# Substitutions in a minibinder against an ArsR-type helix-turn-helix protein

The target was an HTH arsR-type domain-containing protein. Its binding site was a largely helical surface of aliphatic side chains, bordered by charged residues and short loops. The 64-residue binder faced it with two helices.

Target sequence: MSALHPDLAQMSVDKVLAALGHPIRLAVVRTLAAHGETYCGAIDTGASPSTMTTHWRILRESGVTSQRLDGRRHYMSLRRDDLDALCPGLLDAVLAAPTGDLSR

Starting binder sequence: SKDERDARFILAVIVAAKSYLRKLIRRADDSGSPADYREIRRLRNAVRDVTDDFIADQEAIAAQ

Here is the predicted structure of the unmutated complex.
């Protein structure tokens, strides 16, 4: 898709972790894992549009997400195959953590 | 609350990353590869940075 996405060789585990280490970005990642490719405007995080623009960029530039333009809409998806190649099992471990069990 | 949910999400990332780091250390010990040790160093630094930011955020919340 876009030249704004890093190739697998340009990705690094530390940058992926940094991208996942924010609650808004992690909520986005969980939404994409559950629903697959999703229109950016349909993802409701409660943050302002300008804040979300920064978060979309961070996710995209780390290689966690891929972004596709179709008309005026940007659609996001997880680069799961690339993430699994780079850091096998990390994404699955992050996604498997139960939100309710950690509070007990 | 949103603060409690956010904290749980970040803690999950930290826990998963530490588990993954332990796996990388075992692999590096088996291989002896300098590239594996460099990856471990970068990841350890990233885990520390996320953890420090999380602690600072929690301290700021507690001071409110």
């Amino acid at each position: 898709m876009s030249a704004l996405h890093p190739d697998l060789a340009q990705m690094s585990v530390d940058k992926v972790l940094a991208a996942l280490g924010h609650p808004i970005r992690l909520a986005v990642v969980r939404t994409l894992a559950a629903h697959g490719e999703t229109y950016c405007g349909a993802i409701d995080t409660g943050a302002s549009p300008s804040t979300m623009t920064t978060h979309w960029r961070i996710l995209r530039e780390s290689g966690v997400t891929s972004q596709r333009l179709d008309g005026r809409r940007h659609y996001m998806s997880l680069r799961r195959d690339d993430l699994d190649a780079l850091c096998p099992g990390l994404l699955d471990a992050v996604l498997a953590a139960p939100t309710g069990d950690l509070s007990r | 609350s949103k603060d409690e949910r956010d904290a749980r999400f970040i803690l999950a990332v930290i826990v998963a990353a530490k588990s993954y780091l332990r796996k990388l250390i075992r692999r590096a010990d088996d291989s002896g590869s300098p590239a594996d040790y460099r990856e471990i160093r970068r990841l350890r630094n990233a885990v520390r940075d996320v953890t420090d930011d999380f602690i600072a955020d929690q301290e700021a919340i507690a001071a409110q």

All structures and binding outcomes were computational predictions, and none was measured experimentally. Each design was made from, and compared with, the best design so far, termed the incumbent. Target residues are labelled as such, and all others belong to the binder.

## Helix 1 and the surface around target L17 to R30

The first design carried F9E and V13F in helix 1, and the predicted outcome was a large improvement in binding. F9 had rested against target L26 and R30; E9 kept the leucine contact and formed a salt bridge with the arginine. F13 reached beyond target L20 and L26 to target L17, G21 and V94, while Y20 gained a hydrogen bond to the backbone of target P88. Charge pairing and fuller packing may both have helped, but their effects were not separated. Both substitutions were carried forward.

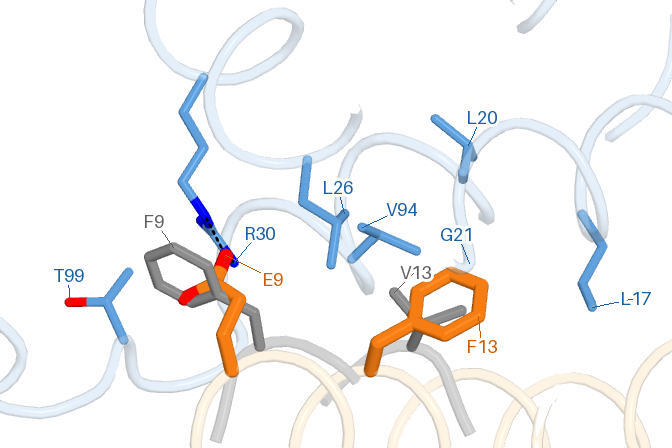
V13F and F9E near target L17, L20, L26, R30 and V94, with old side chains in gray, new ones in orange and target residues in blue. The close-ups each come from a single predicted structure, whose polar contacts are dashed; the discussion ignores those that don't recur across predictions.

The modelled complex suggested that D6L loosened binding relative to the incumbent. Aspartate and leucine both lay against target P23, so the contacts did not explain the difference. D6 was retained.

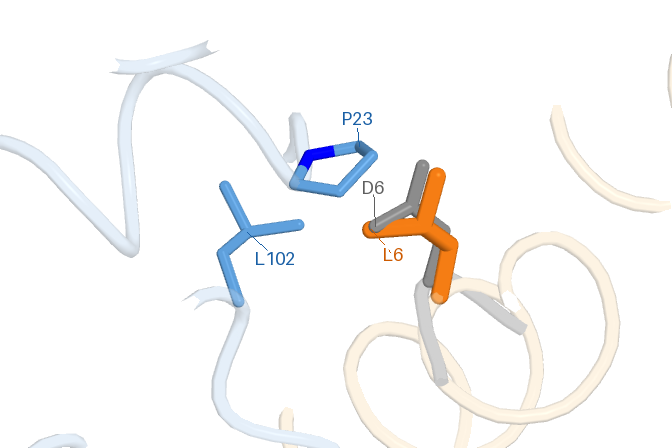
D6L beside target P23 and L102.

F13Y was predicted to weaken binding. The tyrosine kept most of the ring's contacts but exchanged packing against target L17 for a hydrogen bond to its backbone. A17, E39 and R42 lost packing against target L17, V13 and D14, respectively. Accommodating a hydroxyl in this nonpolar patch may have displaced the binder, and F13 was kept.

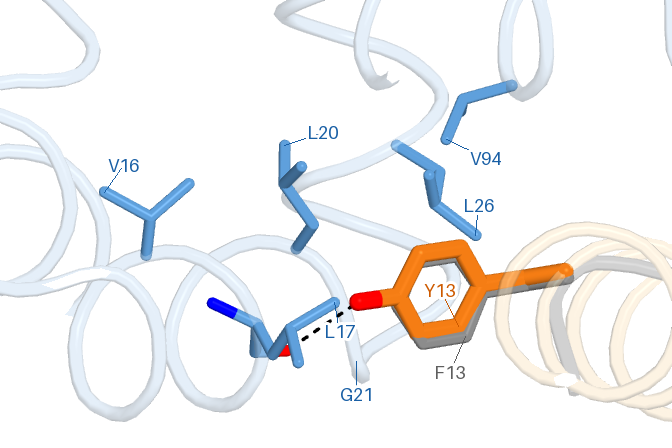
F13Y among target L17, L20, G21, L26 and V94.

The I10M variant was expected to bind more avidly than the incumbent. Methionine covered target G21, H22 and P23, just as isoleucine had. Its flexible, unbranched side chain may have followed this turn between target helices more closely. M10 was adopted.

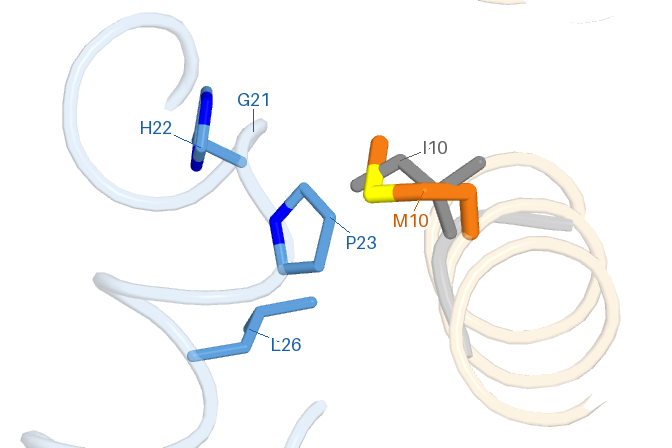
I10M against target G21, H22, P23 and L26.

The next design combined D6E, F13V, V15A and A17G, and computed binding improved. E6 only grazed target P23, V13 retained just target V94 from the phenylalanine's partners, and position 15 remained off the interface. G17 brushed target L17 and L90, where alanine had packed against the former. The hydrogen bond from Y20 moved to the backbone of target L86. Smaller side chains may have let the helix settle differently, although no single substitution could be credited. All four entered the incumbent, showing that an aromatic ring at position 13 was not required.

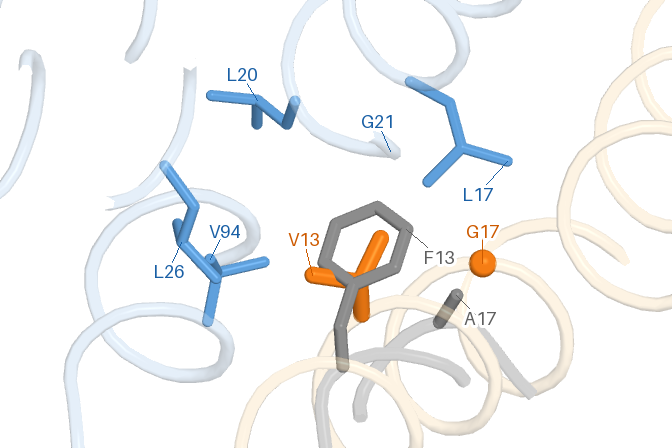
F13V and A17G facing target L17, L20, G21, L26 and V94.

## Helix 1 and the surface around target L86 to V94

Modelling indicated that E6Q, E9L, Y20F and E39D together loosened binding. L9 contacted target R30 and A97 but could not form a salt bridge. F20 stayed against target V13 and C87 and added target P88, but lacked the hydrogen bond to target L86. Q6 met target P23, D39 made no lasting contact, and R42 lost its salt bridge to target D14. The combined loss of polar interactions was a plausible cause, and the design was set aside.

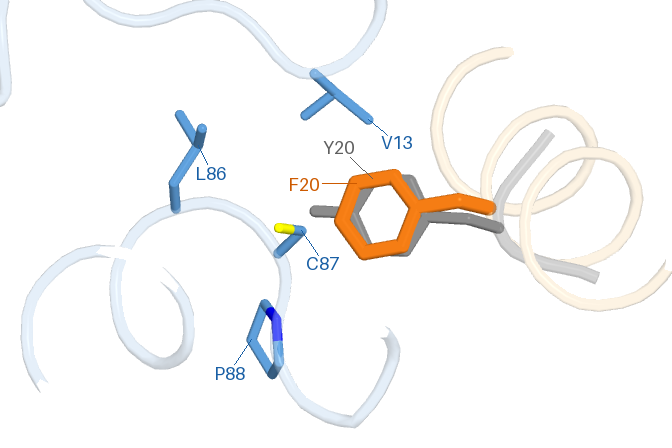
Y20F beside target V13, L86, C87 and P88.

G17Y weakened predicted binding. Unlike glycine, the tyrosine packed against target L17, L90 and V94, and it formed hydrogen bonds to the backbone of target L17 and G21. However, E9, V13 and Y20 lost packing against target R30, V94 and V13, respectively. The large ring appeared to gain its contacts at its neighbours' expense, and G17 stayed.

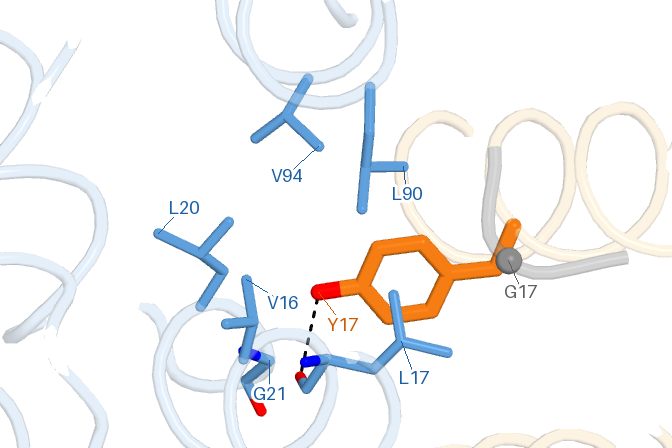
G17Y among target L17, L20, G21, L90 and V94.

A variant with E6V, A12I, A16F and E39L was expected to bind far less avidly than the incumbent. Where the alanines had made only glancing contact, I12 met target A93 and F16 met target C87 and L90. V6 lay against target P23, and L39 skimmed target V13 and D14. Meanwhile, V13 lost target V94 and Y20 lost target C87. Added bulk may have crowded the closely apposed helices, and none of the substitutions was kept.

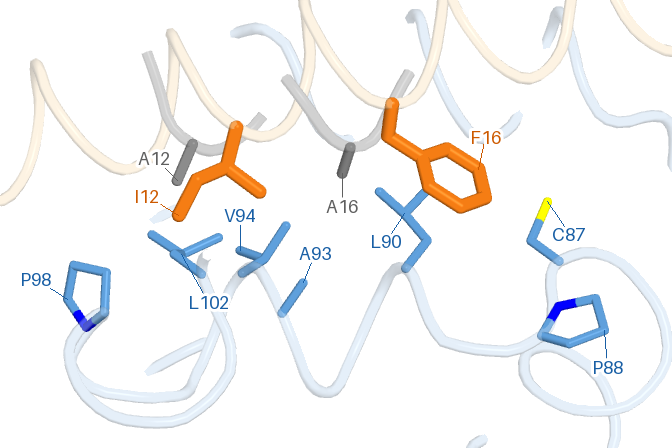
A16F and A12I opposite target C87, L90, A93 and V94.

## Helix 2 and the flanks of the interface

D29R and D30R reversed two charges at the end of helix 1, and predicted binding was essentially unchanged. Neither position engaged the target before or after, which probably explained the tolerance. The aspartates were retained.

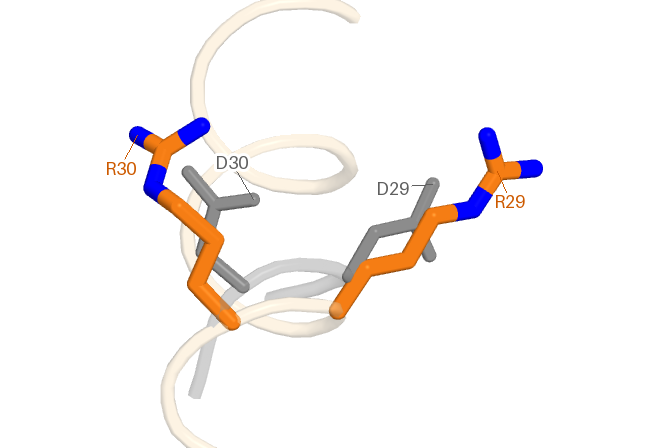
D29R and D30R, with no target residue near enough to be drawn.

The model suggested that E39D, R42M, L43I and A46V, all in helix 2, greatly loosened binding. In the incumbent, E39 grazed target V13, R42 and A46 met target D14, and L43 lay across target V13, D14 and L17. The variant could not be placed reliably, so its contacts were unknown. The β-branched isoleucine and valine may have suited this helical face poorly. The incumbent stood.

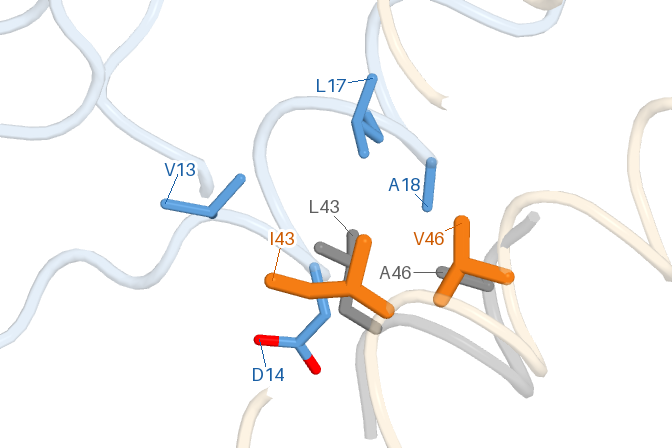
L43I and A46V near target V13, D14, L17 and A18.

Together, R8M, E9Q, V13M and Y20F sharply weakened computed binding. The original residues had contacted target P98, R30, V94 and C87, respectively, but the variant yielded no dependable binding mode. As in the earlier design containing E9L and Y20F, both the charge at position 9 and the hydroxyl at position 20 were removed, which may have contributed. The design was not carried forward.

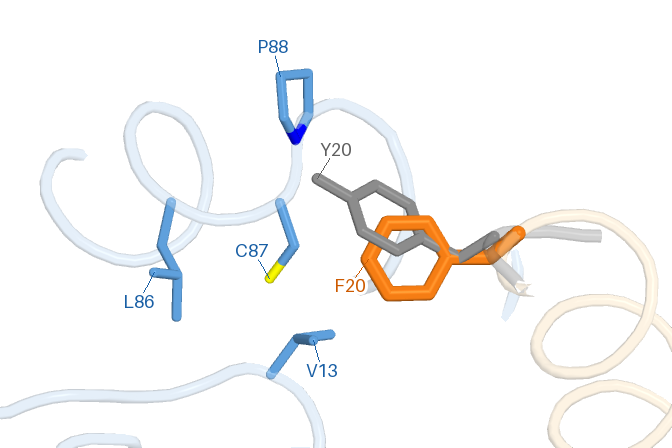
Y20F near target V13, L86, C87 and P88, with the variant laid onto the earlier design's pose.

The I40A variant was predicted to bind more avidly than the incumbent. Neither side chain at this helix 2 position made steady contact with the target. Elsewhere, A16 came to rest on target A93, and Y20 lost its hydrogen bond to target L86. The benefit was presumably indirect, perhaps through altered packing between the binder's helices. A40 was adopted.

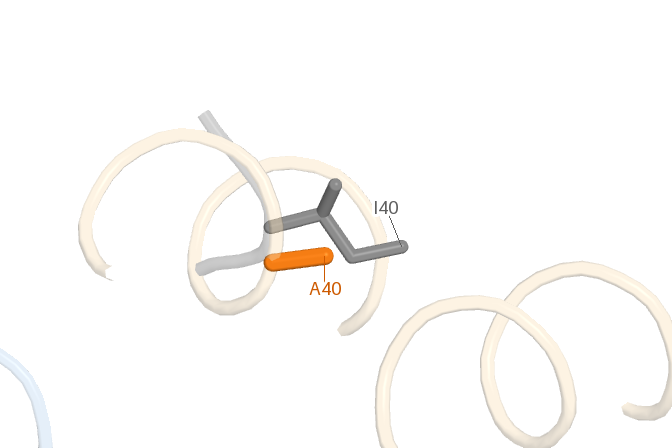
I40A, with no target residue within drawing range.

S1W, G17W, A46F and V50Y introduced four aromatic residues, and the predicted outcome was a steep decline in binding. S1 had been clear of the target, G17 had lain close to target L17 and L90, and A46 and V50 had touched target D14 and G21, respectively. No trustworthy placement emerged for the variant. Crowding at the three interface positions was a possible cause, and the incumbent was kept.

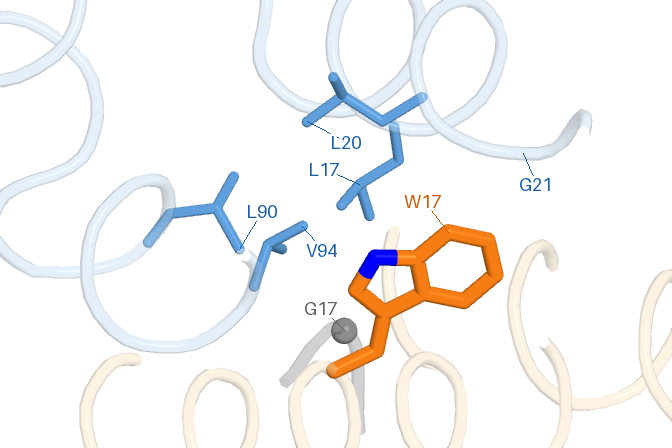
G17W near target L17, L20, G21, L90 and V94.

## Central and peripheral positions on both helices

The modelled complex suggested that R8E did not appreciably change binding. The arginine had skimmed target P98, whereas the glutamate formed a salt bridge with target R104. An ion pair with this terminal, probably mobile residue may have been worth little. R8 remained.

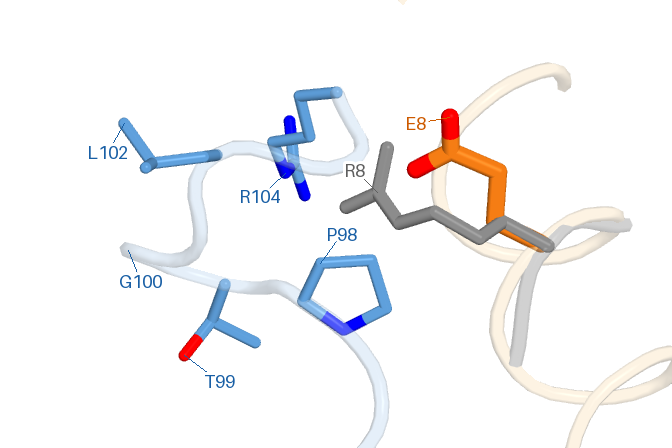
R8E beside target P98, L102 and R104.

R42N left predicted binding about the same. Asparagine still packed against target D14 but gave up the salt bridge, suggesting that this charge pair was dispensable. The incumbent kept R42.

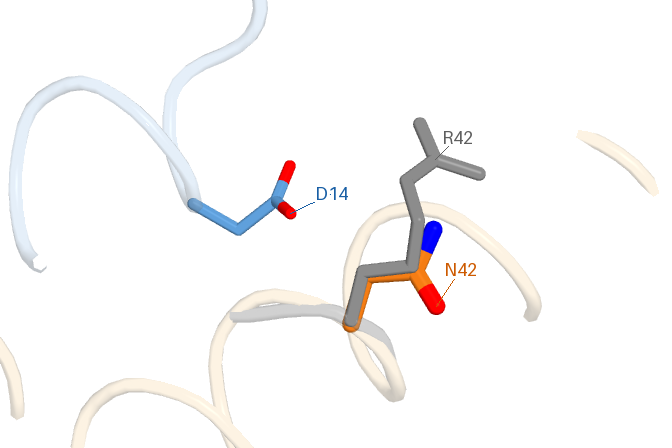
R42N next to target D14.

The variant with A16L and V50L was expected to bind less avidly than the incumbent. L16 extended from target A93 to target V94, and L50 from target G21 to target L17. However, V13 lost target L20 and L26, and the packing of E9 shifted from target R30 to target L26. One or both leucines may have propped helix 1 away from the hydrophobic patch, and neither was kept.

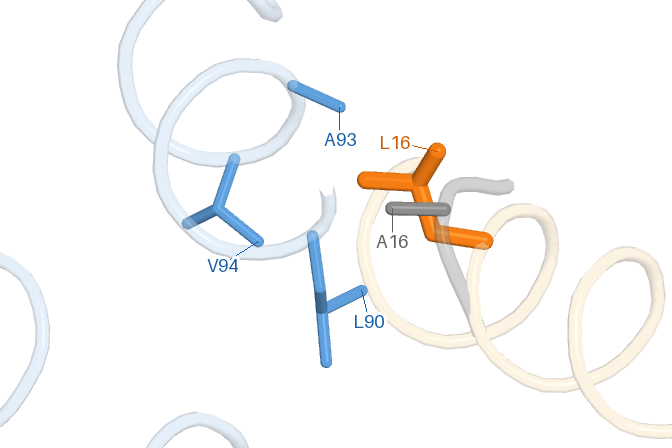
A16L facing target L90, A93 and V94.

E4H was introduced early in helix 1, with no clear change in computed binding. Neither residue had a stable partner on the target, although in the variant E6 settled against target P23 and R8 against target P98. E4 was retained.

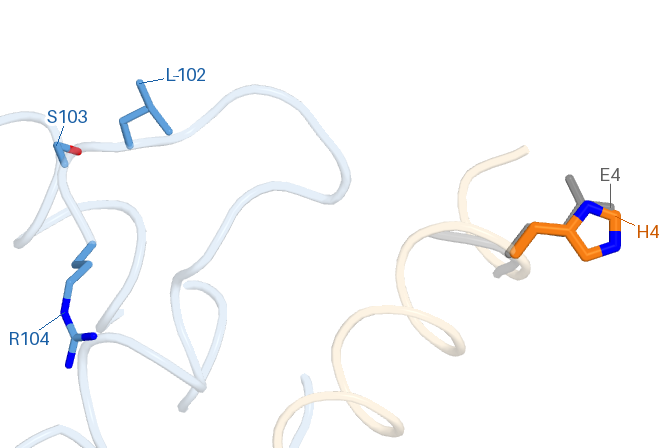
E4H near target L102, S103 and R104.

## The complete interface

The best design overall was the one produced by I40A, and its predicted binding was far better than that of the start. It carried D6E, F9E, I10M, V15A, A17G and I40A, and its interface was modelled with confidence.

Final binder sequence: SKDEREAREMLAVIAAGKSYLRKLIRRADDSGSPADYREARRLRNAVRDVTDDFIADQEAIAAQ

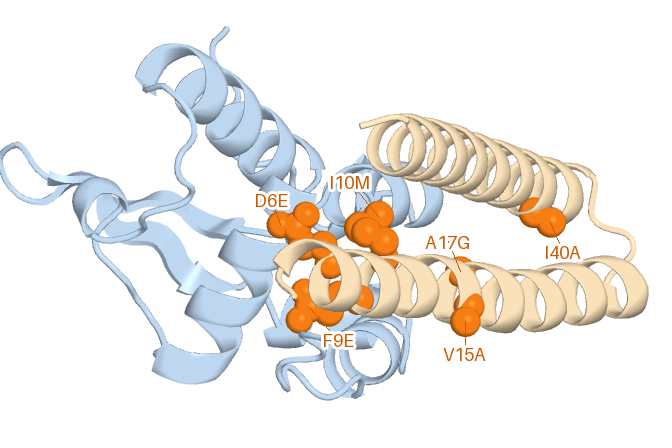
The final complex, with the target in pale blue, the binder in pale orange and side chains that differ from the start as orange spheres.

The predictions favored a compact hydrophobic face with polar groups at its edges. On helix 1, this meant glutamate at position 9 against target R30, a flexible methionine at 10 over target G21 to P23, and a nonpolar residue at 13 against target L20, L26 and V94. The best designs had small residues at 16 and 17, an acidic residue at 6, and tyrosine at 20 against target V13, C87 and P88.

On helix 2, the favored arrangement placed aliphatic L43, V47 and V50 along target V13, L17 and G21, with a small A46 and either arginine or asparagine at 42 beside target D14. Alanine was preferred to isoleucine at 40, outside the contact surface.

The predictions disfavored leucine at 6, tyrosine at 13 or 17, and combinations that enlarged positions 16, 46 or 50 or replaced both E9 and Y20. Extra contacts from a larger side chain often came with losses elsewhere in the interface.